Client: The target is 5-carboxymethyl-2-hydroxymuconate delta-isomerase from Pseudomonadota, possibly one domain of it. The binder is a 79-residue minibinder.
Target sequence: MPNVIIEVSHDHLISQPDNLLARVNDTLWQSGNFKLQSDIKSRIYYPNHALVGLTDSGDEAFVMAHFYLMPGRDDATIQSLAQRIADAIKAHLQQFESEVPVGSLQICVNSTTLSANYVKQYVEFK
Starting binder sequence: SLERRKERRAKSVNMYIMLAQDPTMDINLDRSKESLRQLGELARRQGIDASEMERELAGATSIADGVRVAQAFAASLAQ

In silico complex, binder last:
């Protein structure tokens, strides 16, 4: 852990998605809250169908990030990490031109603390 | 293969360089040095010589030093 799952309402809204994922992982790393950078994992998904309220789905967009982490951090720290993720997404969108023209976009980050029942195994292939 | 492992490490090191030079990133020297140290550790476990990079990294006192160390390591992986 940690893991970030990024849902993006419109296909091709995120230009250079590997660079966004690198930014998200690095802003979490730079926070000093994680001991091993390879524990930080992120990915982008596109839903088959998306809608913002009762609006035309072509002009209003969203990015919804689900941030998962182990228990033991206080709420202020978790809020700061979630804000770092939101800021990284915003900075990326402002730096790189979208292939999909939209009139507005919402960036949302939700944080979920996992139970202690999380299992991780490391495997090396030679 | 060793060549594929070198390619993967070069991609990781080049991504580090890109992020370290990005003015919108809040870059901390100690975290950036630790990031490179962990990349070097992974490279060594994969049979790649990272000893020169690790020696140069220990003497790095700025982000620019770290970028130069990383650039030299990436170049060595391409050989």
């Amino acid at each position: 852990m940690p893991n970030v799952i990024i849902e993006v309402s419109h296909d091709h809204l995120i230009s250079q998605p590997d660079n966004l994922l690198a930014r998200v992982n690095d802003t979490l790393w730079q926070s000093g809250n994680f001991k091993l950078q390879s524990d930080i994992k992120s990915r982008i998904y596109y839903p088959n169908h998306a809608l913002v309220g009762l609006t035309d789905s072509g002009d209003e967009a969203f990015v919804m990030a689900h941030f998962y982490l182990m228990p033991g951090r206080d709420d202020a720290t978790i809020q700061s990490l979630a804000q770092r993720i939101a800021d990284a997404i915003k900075a990326h969108l402002q730096q790189f031109e979208s292939e999909v023209p939209v009139g507005s976009l919402q960036i949302c980050v939700n944080s979920t603390t996992l139970s202690a029942n999380y299992v991780k195994q490391y495997v090396e292939f030679k | 293969s060793l060549e594929r492992r070198k390619e993967r490490r070069a991609k990781s090191v080049n991504m580090y360089i890109m992020l370290a030079q990005d003015p919108t990133m809040d870059i901390n020297l100690d975290r950036s040095k630790e990031s490179l140290r962990q990349l070097g550790e992974l490279a060594r476990r994969q049979g790649i010589d990272a000893s020169e990079m690790e020696r140069e990294l220990a003497g790095a006192t700025s982000i620019a030093d770290g970028v130069r160390v990383a650039q030299a390591f990436a170049a060595s992986l391409a050989q």
Which part of the target is being addressed?

Consultant: A mostly helical surface. Its helices contribute Asn19, Ala22, Arg23, Asp26, Thr27, Trp29, Gln30, Gln37, Arg84 and Ala91; its loops add Gly32, Phe34, Lys35, Leu36, Tyr122 and Glu124. The binder meets it with helix 1, helix 2 and the loop between them. In the starting model, binder Met15, Met18 and Leu19 lie against the first target helix, binder Asp22 forms a salt bridge with target Arg23, and binder Arg31 sits over target Trp29, Gln30 and Gly32.

Client: How firm is any of this?

Consultant: Structures and outcomes alike are computed, not measured: each verdict on binding is a prediction drawn from a modelled interface. Whether any candidate really binds is unknown.

Client: The first candidate puts arginine in place of Met15, glycine in place of Ser35 and lysine in place of Arg44. How does it compare with the starting design?

Consultant: The predicted effect is positive, so all three mutations enter the baseline. On helix 1, Met15 rests on target Ala22, whereas Arg15 only grazes target Asp18. On helix 2, Ser35 touches Trp29 and hydrogen-bonds to Gln37; Gly35 keeps just slight contact with both. Residue 44 has no steady target contact either way. Contacts shrink overall, so they don't explain the gain, and no single mutation can claim it.

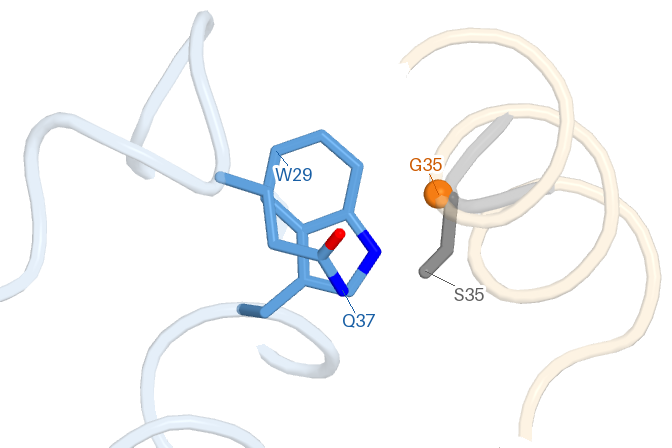
Close-up of glycine in place of Ser35, with the old side chain gray, the new one orange and target residues Trp29 and Gln37 blue. These views use one predicted model apiece and draw its polar contacts as dashes; some don't hold up in repeat predictions, and the text doesn't count them.

Client: Next, lysine in place of Tyr16, asparagine in place of Gln21 and serine in place of Gly35, which restores the original residue there. What happens?

Consultant: Strongly negative is the predicted effect, and the baseline stands. Tyr16 and Gln21, both on helix 1, have no steady target contact beforehand, and Gly35 has little. The model no longer settles on a reliable binding arrangement, so the new contacts can't be read. Lysine does replace a large aromatic side chain with a charged one, which may contribute, but the three mutations aren't separated.

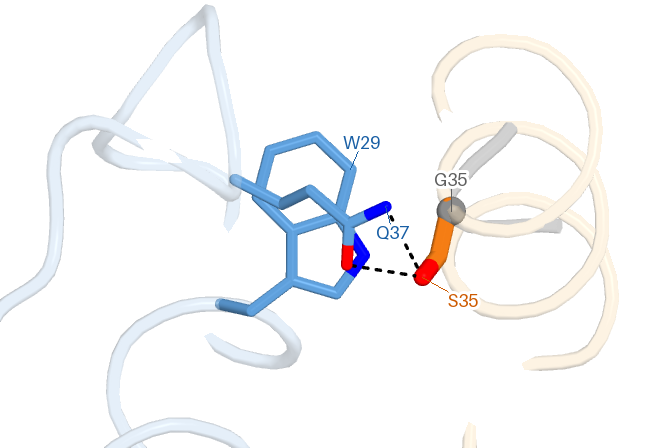
Close-up of serine in place of Gly35, with target residues Trp29 and Gln37.

Client: What about phenylalanine in place of Tyr16, alone?

Consultant: The predicted effect is positive, and Phe16 joins the baseline. This mutation stands by itself, so the credit is its own. Neither Tyr16 nor Phe16 makes steady contact with the target, so the interface offers no explanation. Phenylalanine keeps the aromatic ring and drops the hydroxyl; a benefit within the binder itself is possible but not shown.

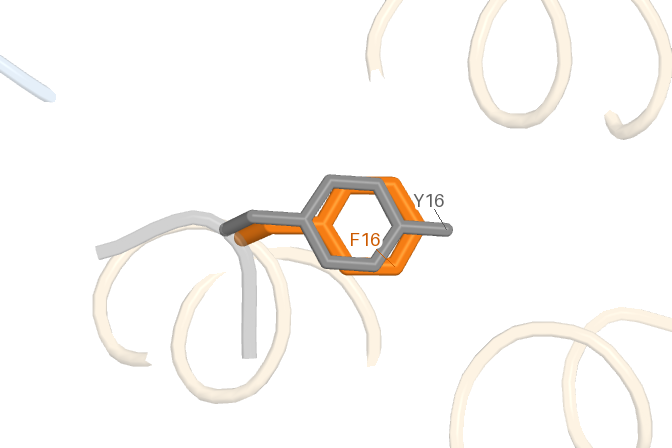
Close-up of phenylalanine in place of Tyr16, with no target residue close enough to be drawn.

Client: Now glutamate in place of Arg15, glutamine in place of Glu34 and asparagine in place of Gln38. Does the baseline change?

Consultant: It doesn't: the predicted effect is strongly negative. Arg15 lies near target Asp18, Glu34 rests against Trp29, and the Gln38 side chain hydrogen-bonds to the backbone of Lys35 and Gln37 while touching Leu36. With the trio in place, no dependable arrangement emerges. Glutamate at 15 would put a negative charge near Asp18, a plausible handicap, though not one isolated here.

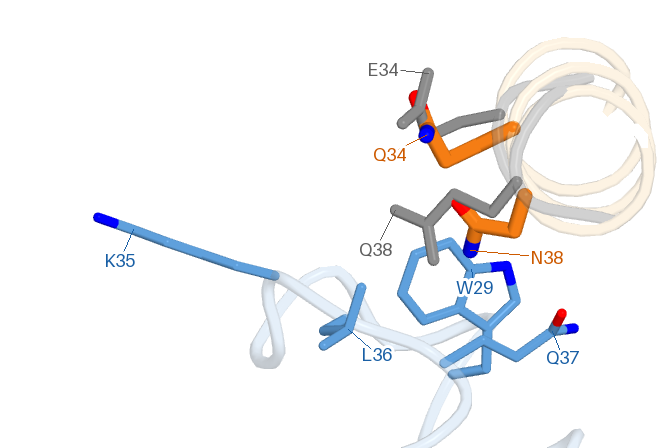
Close-up of asparagine in place of Gln38 and glutamine in place of Glu34, laid onto the earlier design's pose, with target residues Trp29, Lys35, Leu36 and Gln37.

Client: Consider asparagine in place of Arg31, a single mutation on helix 2.

Consultant: For this candidate the predicted effect is negative, and Arg31 stays. The Arg31 side chain hydrogen-bonds to the backbone of Trp29 and Phe34 and covers Trp29, Gln30 and Gly32. Asn31 touches only Gln30 and hydrogen-bonds to its backbone; the binder's own backbone bond to Trp29 survives. Asparagine is probably too short to replace that reach. A new salt bridge between binder Arg45 and target Glu124 doesn't make up for it.

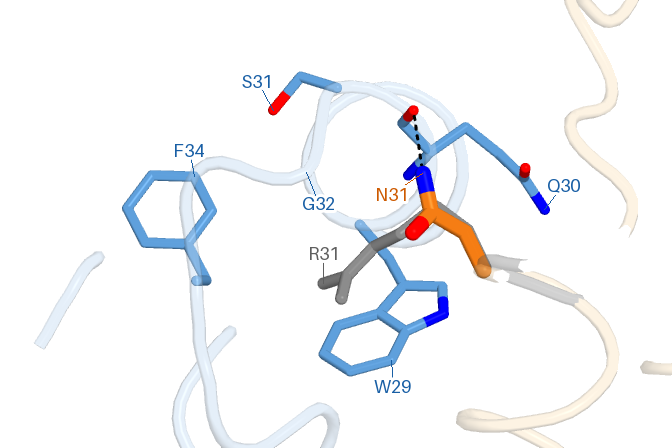
Close-up of asparagine in place of Arg31, with target residues Trp29, Gln30, Ser31, Gly32 and Phe34.

Client: And tyrosine in place of Glu34, again alone?

Consultant: The predicted effect is strongly negative, so Glu34 remains. Glu34 sits on helix 2 against target Trp29. With Tyr34 the modelled complex loses its dependable arrangement, leaving no new contacts to interpret. Tyrosine is bulkier and lacks glutamate's charge; either difference could matter, and the model doesn't say which.

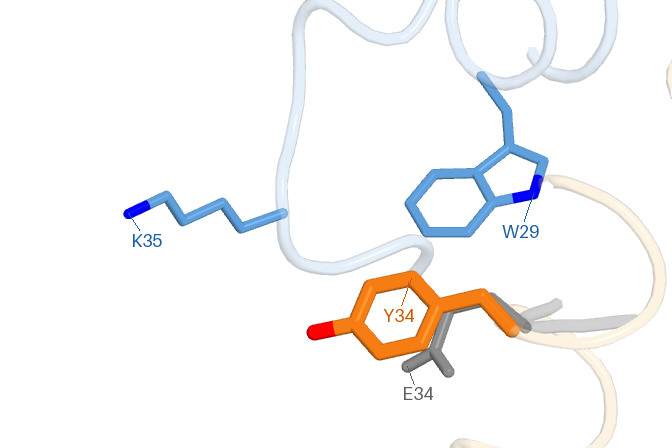
Close-up of tyrosine in place of Glu34, with target residues Trp29 and Lys35.

Client: Back at position 31, how does methionine in place of Arg31 fare?

Consultant: Again the predicted effect is negative, and the baseline keeps arginine. Met31 still covers Trp29, Gln30 and Gly32, and the backbone bond to Trp29 persists. What disappears is the side chain's hydrogen bonding to the backbone of Trp29 and Phe34, which nonpolar methionine can't supply; that is the likeliest cost. Elsewhere, binder Thr24 loses contact with Ala91, while Arg45 gains a salt bridge with Glu124.

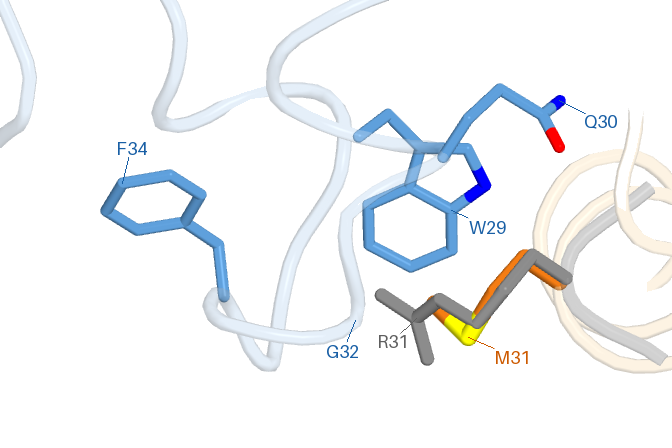
Close-up of methionine in place of Arg31, with target residues Trp29, Gln30, Gly32 and Phe34.

Client: The next candidate has valine in place of Leu19, lysine in place of Glu34 and methionine in place of Leu39.

Consultant: Its predicted effect is negative, and none of the three is kept. On helix 1, Leu19 reaches Ala22, Arg23 and Asp26; Val19 loses Arg23, consistent with its smaller side chain. On helix 2, Lys34 still rests on Trp29, and residue 39 keeps a marginal touch on Gln37. The visible loss is at 19, but the mutations arrive together, so blame can't be assigned.

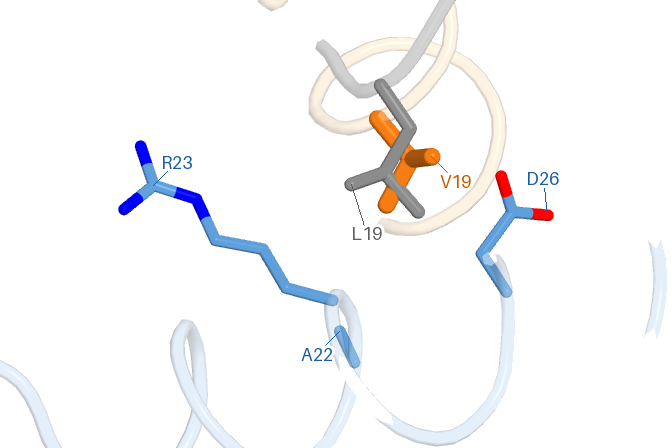
Close-up of valine in place of Leu19, with target residues Ala22, Arg23 and Asp26.

Client: What if isoleucine takes the place of both Thr24 and Met25 in the loop, with glutamine in place of Ser32 on helix 2?

Consultant: The baseline holds, because the predicted effect is negative. Ile24 gains contact with Arg23 and Gln95 beside Ala91, and Ile25 keeps Met25's contacts with Arg23, Asp26 and Thr27. Polar contacts suffer, however: Gln32 lacks Ser32's hydrogen bond to Gln30, and binder Asp26 loses its salt bridge with target Arg84. Leu19 also leaves Arg23, though Arg45 now pairs with Glu124. Added greasy contact apparently doesn't repay those losses.

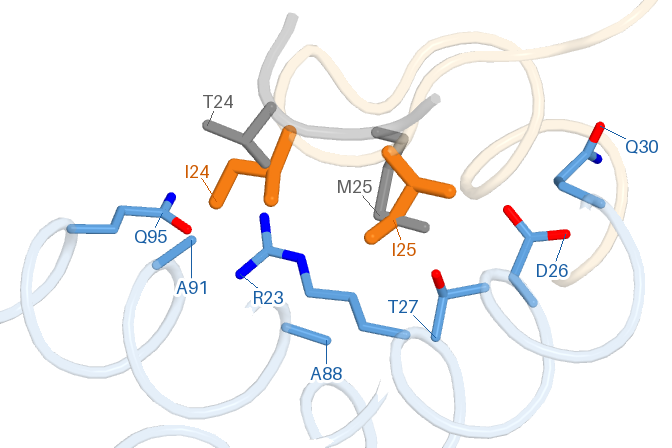
Close-up of isoleucine in place of Met25 and Thr24, with target residues Arg23, Asp26, Thr27, Gln30, Ala88, Ala91 and Gln95.

Client: How about serine in place of Asp22, leucine in place of Met25 and arginine in place of Leu39?

Consultant: Here the predicted effect is strongly negative, and the baseline is unchanged. Asp22, in the loop, holds target Arg23 through a salt bridge; Met25 lies along Arg23, Asp26 and Thr27; Leu39 hardly meets Gln37. The candidate yields no trustworthy arrangement. Uncharged serine can't form the salt bridge, a likely contributor, but the other two mutations may share the blame.

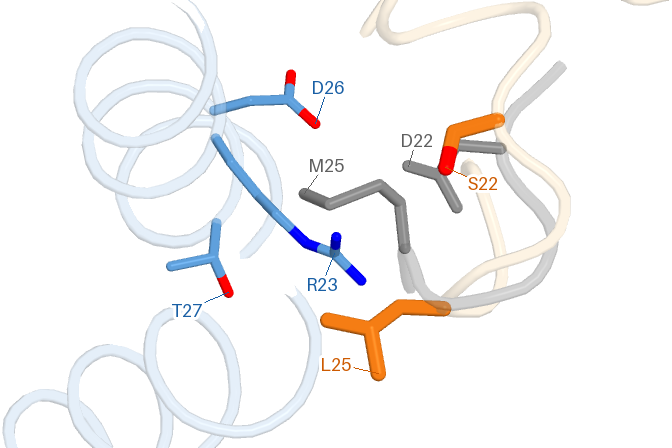
Close-up of leucine in place of Met25 and serine in place of Asp22, with target residues Arg23, Asp26 and Thr27.

Client: Leucine in place of Met25 returns, now with proline in place of both Asn28 and Glu34. Any different?

Consultant: No, the predicted effect is strongly negative, and the baseline carries on. Before the change, Asn28 makes a backbone hydrogen bond to Gln30 from the loop, and Glu34 rests against Trp29. Afterwards the model is too uncertain to show what replaces them. Proline tends to disrupt helices, and position 34 lies in one, so that is a reasonable suspicion. Leu25 isn't tested alone.

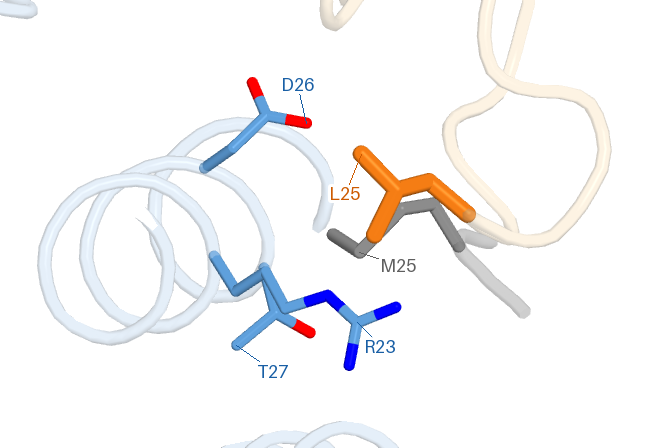
Close-up of leucine in place of Met25, laid onto the earlier design's pose, with target residues Arg23, Asp26 and Thr27.

Client: Then glutamine in place of Arg9, arginine in place of Met18 and alanine in place of Gly66.

Consultant: The predicted effect is positive, and all three mutations move into the baseline. Met18 rests on target Asn19 from helix 1; Arg18 hydrogen-bonds to it instead, a sensible match between polar partners. Arg15 now lies against Ala22, while Thr24 loses Ala91. Residues 9 and 66 have no steady target contact before or after. Arg18 is the visible change at the interface, but the gain belongs to the group.

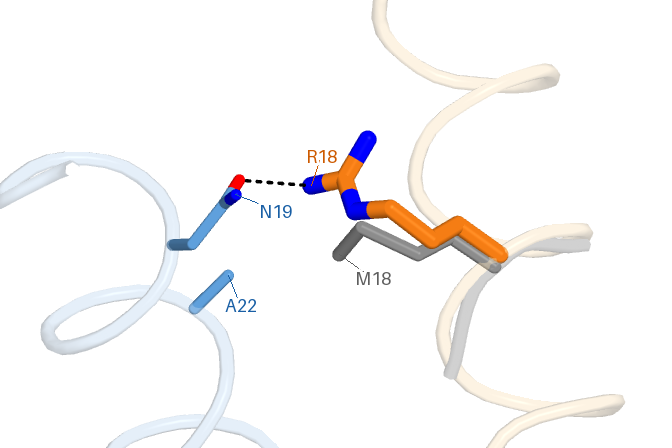
Close-up of arginine in place of Met18, with target residues Asn19 and Ala22.

Client: Would tryptophan in place of Arg18 do better still?

Consultant: The predicted effect is neutral, so the baseline keeps Arg18. Trp18 spreads over Asn19 and Arg23 but gives up the hydrogen bond to Asn19, and nearby Thr24 loses its own hydrogen bond to Arg23. Wider aromatic contact and lost polar contact may roughly cancel.

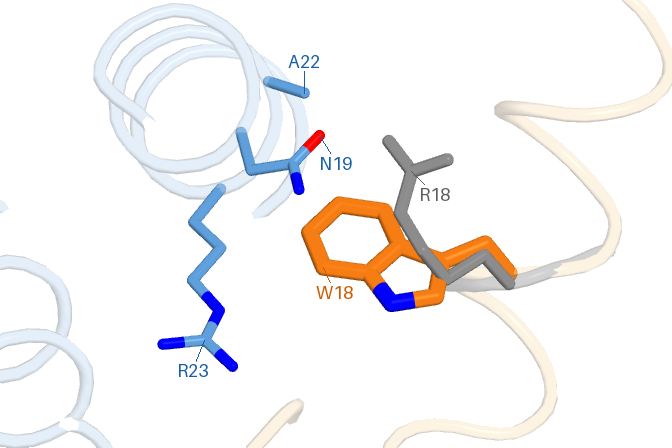
Close-up of tryptophan in place of Arg18, with target residues Asn19, Ala22 and Arg23.

Client: Next, alanine in place of Asp22, arginine in place of Gln38 and glutamine in place of Arg45.

Consultant: A strongly negative effect is predicted, and nothing is carried forward. Asp22 pairs with Arg23; Gln38 touches Trp29 and Leu36 and hydrogen-bonds to the backbone of Lys35 and Gln37; Arg45 lightly meets Tyr122 and Glu124. The candidate settles into no reliable arrangement. Alanine removes the charge facing Arg23, which probably hurts, yet its share can't be separated.

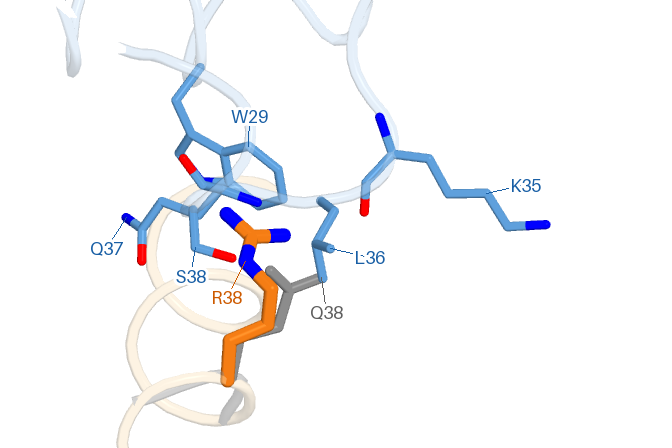
Close-up of arginine in place of Gln38, laid onto the earlier design's pose, with target residues Trp29, Lys35, Leu36, Gln37 and Ser38.

Client: What if Asp22 keeps its charge, with glutamate in its place, alongside serine in place of binder Asp26 and glutamate in place of Ser32?

Consultant: The predicted effect is still strongly negative, and the baseline stays put. Glu22 retains the salt bridge with Arg23. Ser26, however, loses the one with Arg84 and only brushes Gln30. Glu32 keeps the hydrogen bond to Gln30 but sits close to target Asp26, and Met25 loses Thr27. The charge changes at 26 and 32 look unfavorable, though they aren't tested separately.

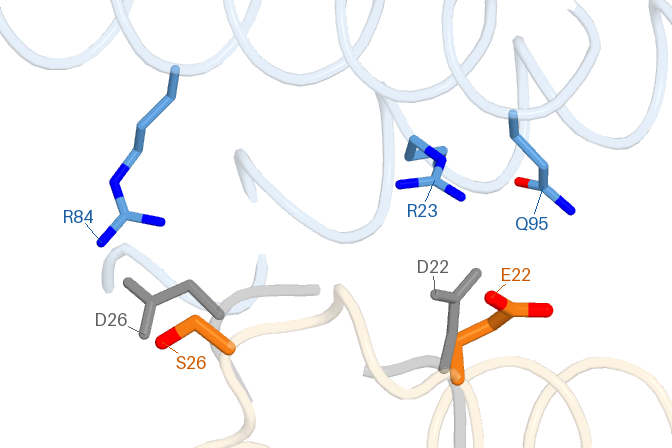
Close-up of glutamate in place of Asp22 and serine in place of Asp26, with target residues Arg23, Arg84 and Gln95.

Client: Last, lysine in place of both Arg18 and Arg31, with proline in place of Gly35.

Consultant: The predicted effect is strongly negative, so the baseline survives intact. Arg18's bond to Asn19 and Arg31's network around Trp29 can't be traced in the new model, which finds no dependable arrangement. Both lysines preserve positive charge, so charge loss isn't the explanation. Proline within helix 2 is a likelier problem, but it isn't isolated.

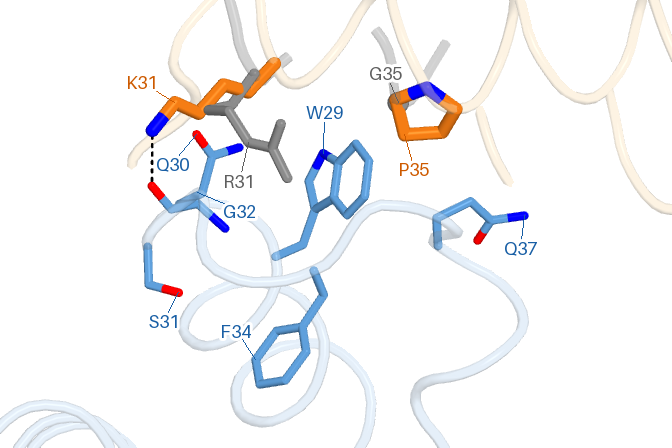
Close-up of lysine in place of Arg31 and proline in place of Gly35, with target residues Trp29, Gln30, Ser31, Gly32, Phe34 and Gln37.

Client: Which design comes out on top?

Consultant: The baseline with Gln9, Arg15, Phe16, Arg18, Gly35, Lys44 and Ala66. Against the starting design, its predicted effect is strongly positive, and its modelled interface is confident.
Final binder sequence: SLERRKERQAKSVNRFIRLAQDPTMDINLDRSKEGLRQLGELAKRQGIDASEMERELAGATSIADAVRVAQAFAASLAQ

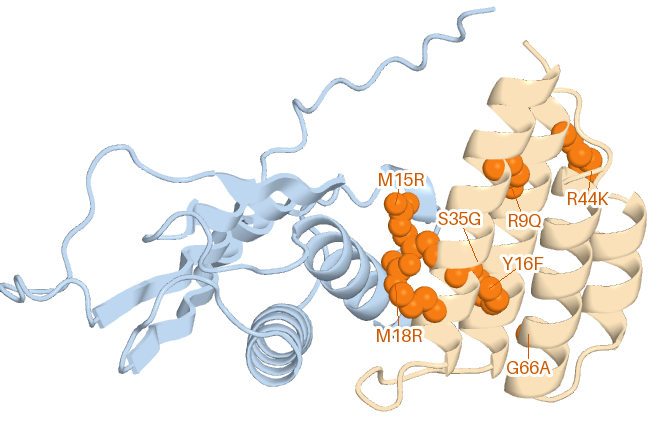
The whole final complex, with the target pale blue, the binder pale orange and the side chains that differ from the start as orange spheres.

Client: What does this target want from a binder?

Consultant: The predictions favor a long, polar arginine at 31: it covers Trp29, Gln30 and Gly32 and bonds to the backbone of Trp29 and Phe34. Asparagine and methionine each fall short there on their own. Position 34 favors glutamate beside Trp29; tyrosine alone is strongly unfavorable.

In the loop, acidic residues at 22 and 26 answer target Arg23 and Arg84. Keeping both is prudent, though their replacements are only tested in groups. Met25 and Leu19 supply nonpolar contact, Ser32 and Gln38 supply hydrogen bonds, and Asn28 contributes through its backbone; the evidence for retaining these is also grouped. Position 18 tolerates arginine or tryptophan about equally.

Phe16 helps without touching the target, so contacts aren't the whole story. Things to avoid are shortening or stripping polarity from residue 31, and placing bulk at 34. More tentatively, avoid proline in helix 2, removing the loop's acidic charges, or adding negative charge near target Asp18 or Asp26.